# A two-helix minibinder for a PerC family regulator

The binder covers a patch of the PerC family transcriptional regulator from Citrobacter werkmanii, made up of two helices and adjoining loops, where greasy side chains lie among polar and acidic ones.

Target: MMSTSQAIICFLKQSIGEFYSAREISELNDLRLSRVHSTLSRLKKTGCIVVIGERTNYRFSYGNQPDTEKDMNTQKITLKMTLAEQLEQKGFYRRAASVWGEALRFAVNNESQRKMLVRRQEKAIQMGCYKNKYIHNL

Starting binder, 63 residues: SRLERVMADLERLQAQQRAVYEQIKRVGGGGRERRRLLKEFRRISRLITAQMERVEEAIREAQ

All structures and effects here are computed, and none has been confirmed by experiment. Each mutant is compared with the parent sequence, the best design up to that point. Changes are always in the binder.

## The binder's second helix

In the second helix, L38 rests on target E27 and L28, and M52 on target Q14. Is L38M+M52K predicted to bind less well than the parent sequence?

Yes, much weaker binding is predicted. No reliable pose emerges. Both changes may disturb nonpolar packing, but their effects cannot be separated.

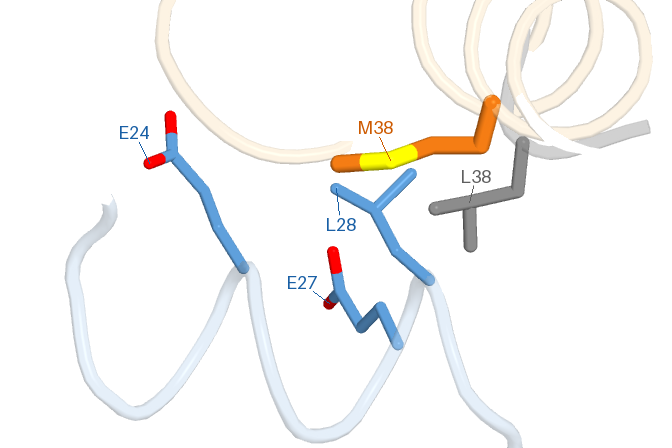
L38M near target E24, E27 and L28, with the old side chain gray, the new one orange and target residues blue. Here and below, any dashes link polar atoms that lie close in one sampled model; the text follows the consensus of the predictions, so the two can differ.

Binder R32 has no consistent target contact, while I48 packs against target Q14. How should R32K+I48L be ranked against the parent sequence?

Above it in predicted binding, so both changes are kept. The pose shifts, with L48 still against target Q14 and K32 making no lasting contact. Leucine's different branching may fit better, though the contacts do not explain the gain.

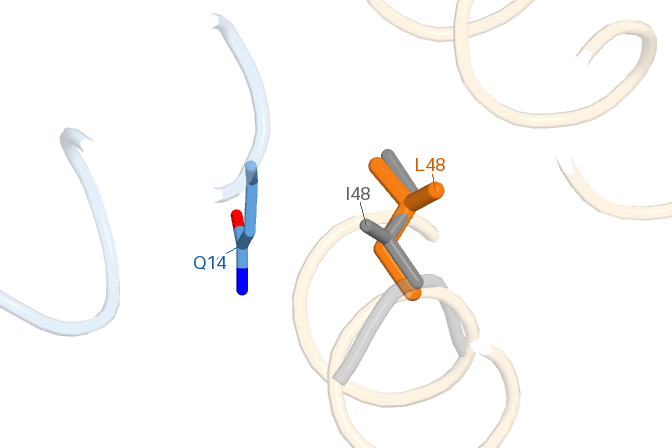
I48L beside target Q14.

## Around target F11, Q14 and L28

Binder Q14, in the first helix, hydrogen-bonds to the backbone of the target's own Q14. Binder F41, in the second, packs against target F11 and L28. Should Q14L+F41D be avoided?

Yes, predicted binding drops sharply, leaving no dependable pose. Leucine's side chain cannot hydrogen-bond, and aspartate brings charge to a greasy surface; either could be responsible.

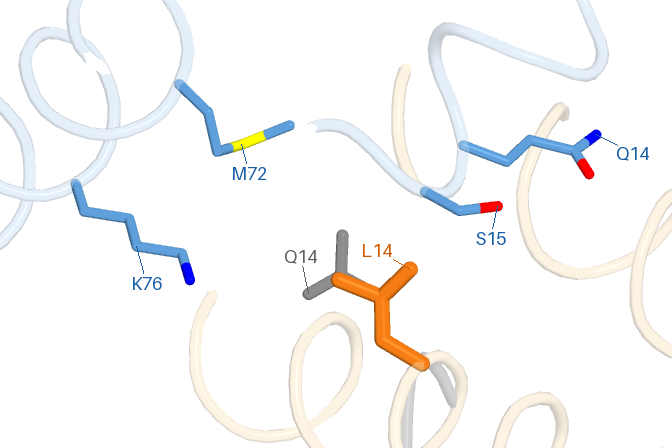
Q14L with target Q14, S15, M72 and K76.

Binder L38 lies on target E27 and L28, while S45 hydrogen-bonds to target Q14 through both backbone and side chain. Is L38R+S45T likely to be harmful?

Yes, it is predicted to be very harmful, and the binder's placement becomes uncertain. Arginine may cover target L28 poorly, and threonine's extra methyl may crowd target Q14.

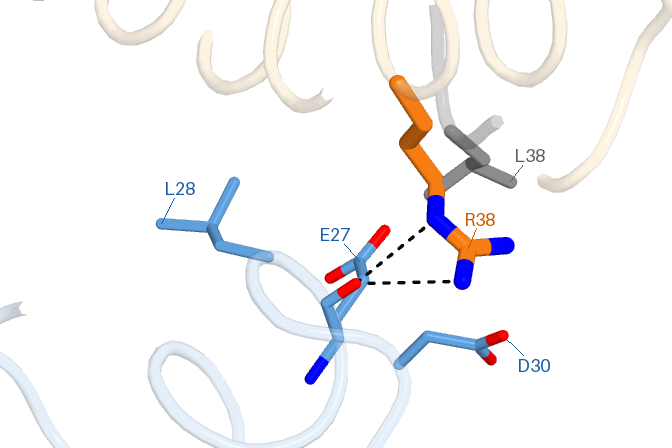
L38R with target E27, L28 and D30.

Binder F41 spans target F11 and L28, and L48 leans on target Q14. Is any binding benefit predicted from F41L+L48E?

None; the pair is a large predicted liability, with no convincing pose. Leucine offers less surface than phenylalanine, and glutamate puts charge into a packing position, so both are plausible causes.

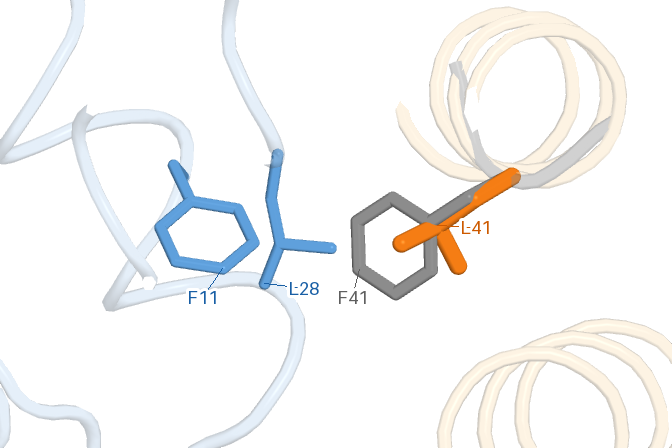
F41L facing target F11 and L28.

Binder R34, in the second helix, forms a salt bridge with target E27, and F41 meets target F11 and L28. If R34L+F41Y were made, would binding be expected to suffer?

Yes, predicted binding would suffer badly, and no pose is trustworthy. Leucine cannot form the salt bridge, while tyrosine's hydroxyl may be awkward to bury.

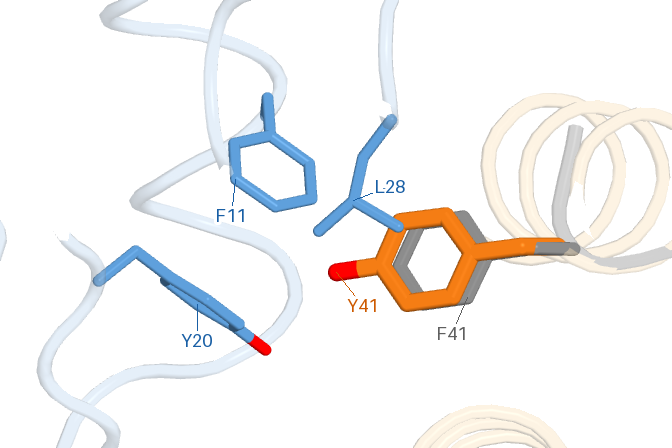
F41Y among target F11, Y20 and L28.

Binder S45 hydrogen-bonds to target Q14, and M52 now touches both target K13 and Q14. Is S45W+M52W expected to bind less well than the parent sequence?

Yes, far weaker binding is expected, without a well-defined complex. Two bulky rings may be more than the space around target Q14 can hold.

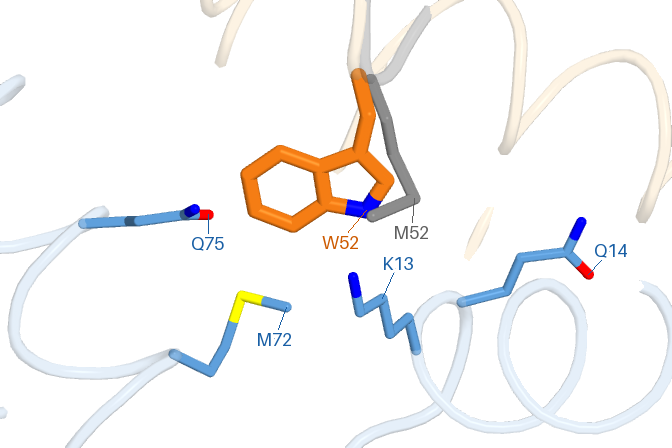
M52W with target K13, Q14, M72 and Q75.

Binder Q14 bonds to the target backbone at Q14, while F41 covers target F11 and L28. How should Q14R+F41A be ranked against the parent sequence?

Far below it in predicted binding, with no reliable pose. Alanine probably leaves the greasy patch uncovered, and arginine may be too long to reproduce glutamine's bond.

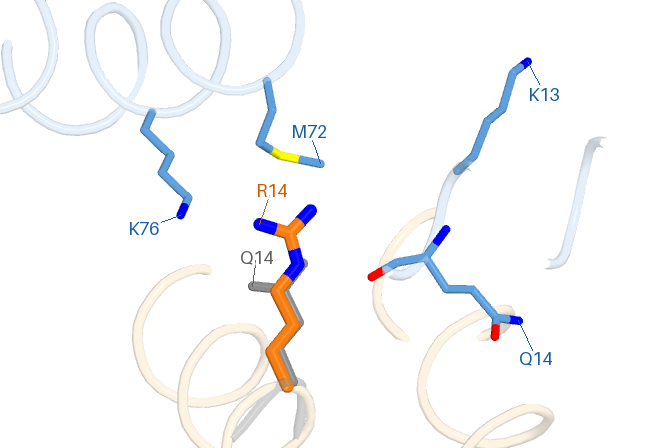
Q14R with target K13, Q14, M72 and K76.

Binder Q17, in the first helix, hydrogen-bonds to target Q14 and S15; R60, in the second, has no regular target partner. Should Q17R+R60K be avoided?

No, it boosts predicted binding and becomes the parent sequence. R17 retains both hydrogen-bond partners and also packs against target F11, while K60 gains no contact. The pose shifts, and binder S45 loses its side-chain bond to target Q14. Arginine's longer reach is the likelier source of the gain, although it is not tested alone.

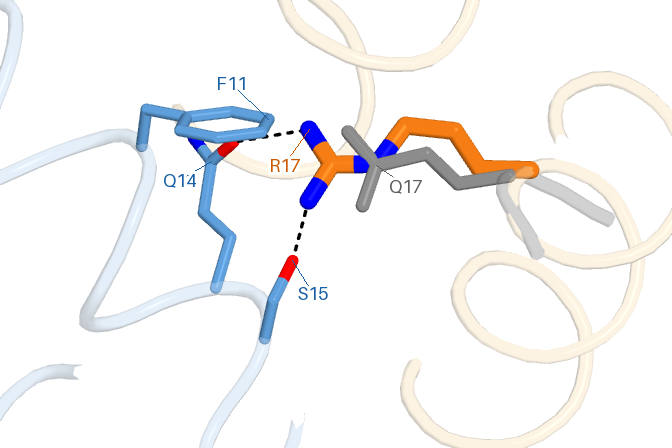
Q17R with target F11, Q14 and S15.

## The acidic rim and its neighbors

Binder R18, in the first helix, forms a salt bridge with target E18. R42, in the second, hydrogen-bonds to the backbone of target E27 and L28 and rests on D30. Is R18A+R42I likely to be harmful?

Yes, predicted binding falls steeply. In a shifted pose, A18 has no stable contact and I42 only grazes target L28 and D30. Losing the polar links of both arginines probably accounts for the drop.

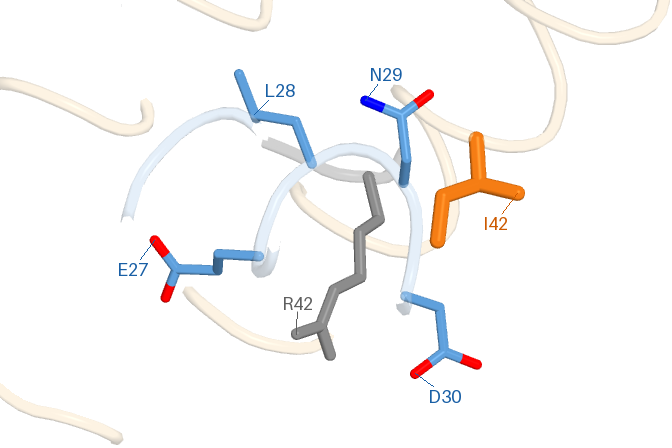
R42I with target E27, L28, N29 and D30.

Binder L38 packs against target E27 and L28, whereas A62, near the end of the second helix, has no persistent contact. Is any binding benefit predicted from L38K+A62M?

None; the prediction is much worse. The pose shifts, and K38 packs against target E27 and forms a salt bridge with it, but loses L28. Binder R42 gains a salt bridge to target D30, and M62 finds no partner. This suggests that covering target L28 matters more than adding charge pairs.

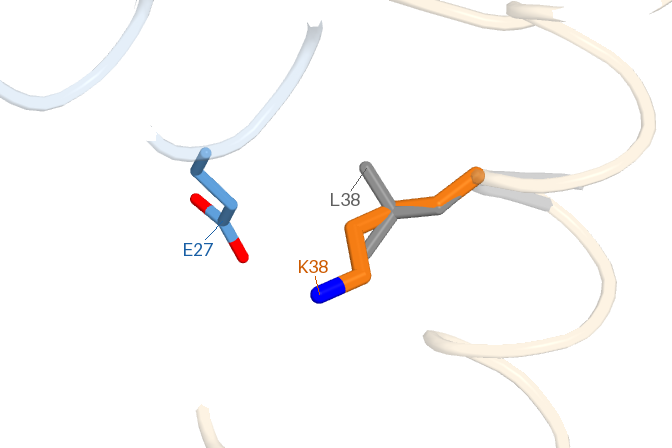
L38K beside target E27.

Binder L38 contacts target E27 and L28, and the backbone of S45 bonds to target Q14. If L38K+S45D were made, would binding be expected to suffer?

Yes, it is predicted to suffer greatly, and no dependable pose remains. Lysine again replaces a nonpolar contact, and aspartate may be hard to accommodate so close to the target.

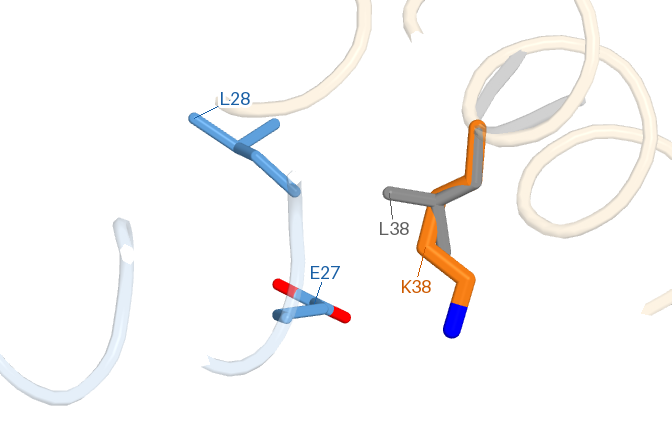
L38K with target E27 and L28.

## The aromatic contacts and their surroundings

Binder Y21, in the first helix, packs against target Y20, E24 and L28 and hydrogen-bonds to E24. R35, in the second, has no consistent contact. Is Y21H+R35K predicted to bind less well than the parent sequence?

No, better binding is predicted, and both changes carry forward. The pose shifts; H21 keeps target Y20 and L28 but gives up E24, and K35 remains without a partner. The smaller ring may seat more easily, but the contacts give no clear reason.

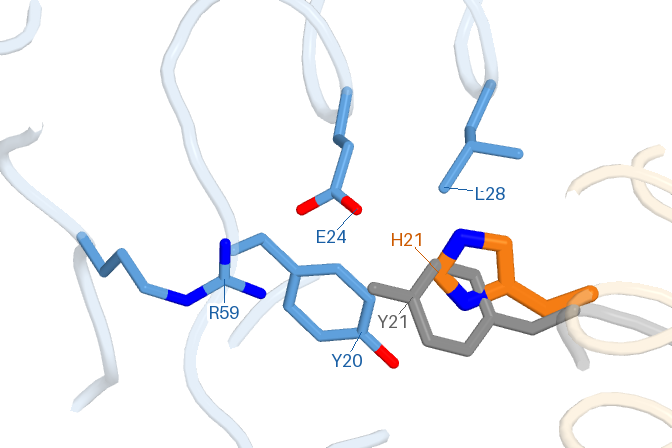
Y21H with target Y20, E24, L28 and R59.

Binder F41 sits on target F11 and L28, and L48 on target Q14. How should F41K+L48E be ranked against the parent sequence?

Far below it in predicted binding, with no credible pose. Two packing residues become charged, and burying either is probably costly.

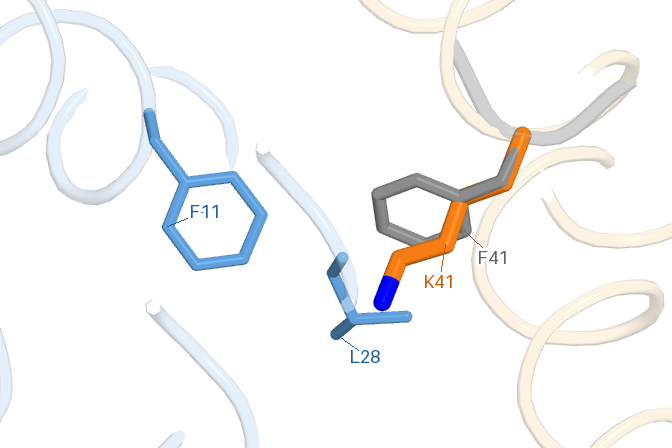
F41K facing target F11 and L28.

Binder F41 touches target F11 and L28, while M52 lies along target K13 and Q14. Should F41L+M52R be avoided?

Yes, predicted binding drops heavily and the pose is unresolved. Leucine may underfill the phenylalanine's site, and arginine may be repelled by target K13.

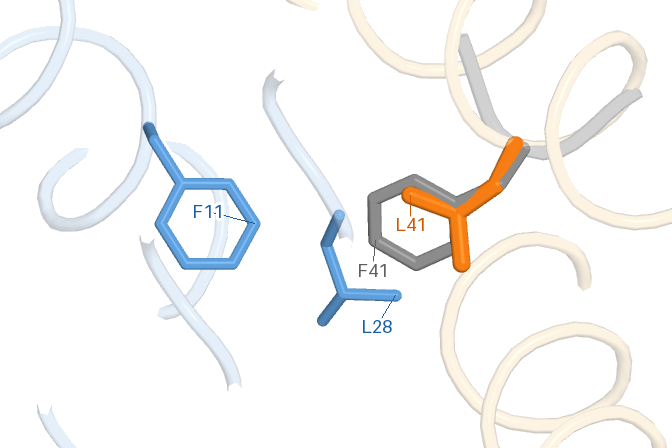
F41L with target F11 and L28.

Binder R17 packs against target F11 and bonds to Q14 and S15. R42 bonds to the backbone of target E27 and L28 and touches D30. Is R17H+R42Y likely to be harmful?

Yes, severe harm is predicted, with no reliable placement. Neither ring is likely to match arginine's flexible reach and multiple hydrogen-bond donors.

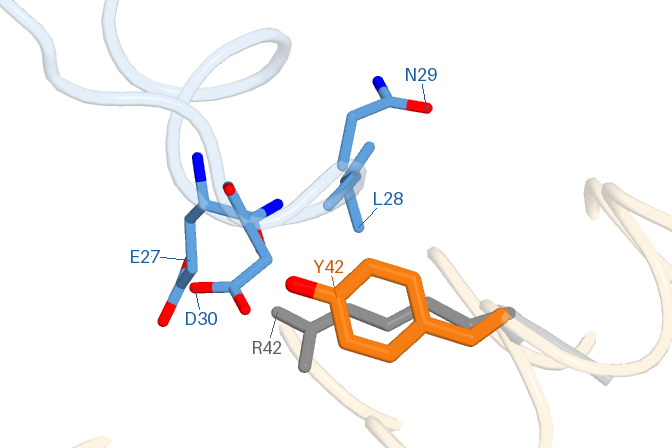
R42Y with target E27, L28, N29 and D30.

## What the target wants

The best design carries Q17R+Y21H+R32K+R35K+I48L+R60K. It is predicted to bind far better than the starting binder, with a confidently modelled interface.

Final binder: SRLERVMADLERLQAQRRAVHEQIKRVGGGGKERKRLLKEFRRISRLLTAQMERVEEAIKEAQ

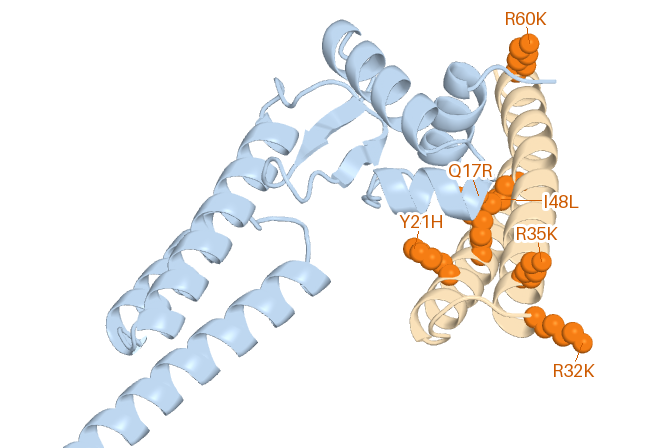
The final complex, with the target pale blue, the binder pale orange and side chains that differ from the start as orange spheres.

The predictions favor a nonpolar center over target F11 and L28, supplied by binder F41 and L38, with the compact ring of H21 against target Y20 and L28. Every mutant replacing F41 or L38 fares far worse, though each also carries a second change.

Around target Q14, they favor hydrogen bonds from binder Q14, R17 and T49, a small residue such as serine at 45, and uncharged packing from L48 and M52. R17 also reaches target F11 and S15. At the rim, they favor binder arginines: R18 for target E18, R34 for E27, and R42 for the backbone of E27 and L28. The lysines at binder positions 32, 35 and 60 have no evident interface role.

The modelled outcomes argue against charge at binder positions 38, 41, 48 and 52, extra bulk at 45 and 52, and removing the rim arginines. Even a new salt bridge appears a poor trade for packing on target L28.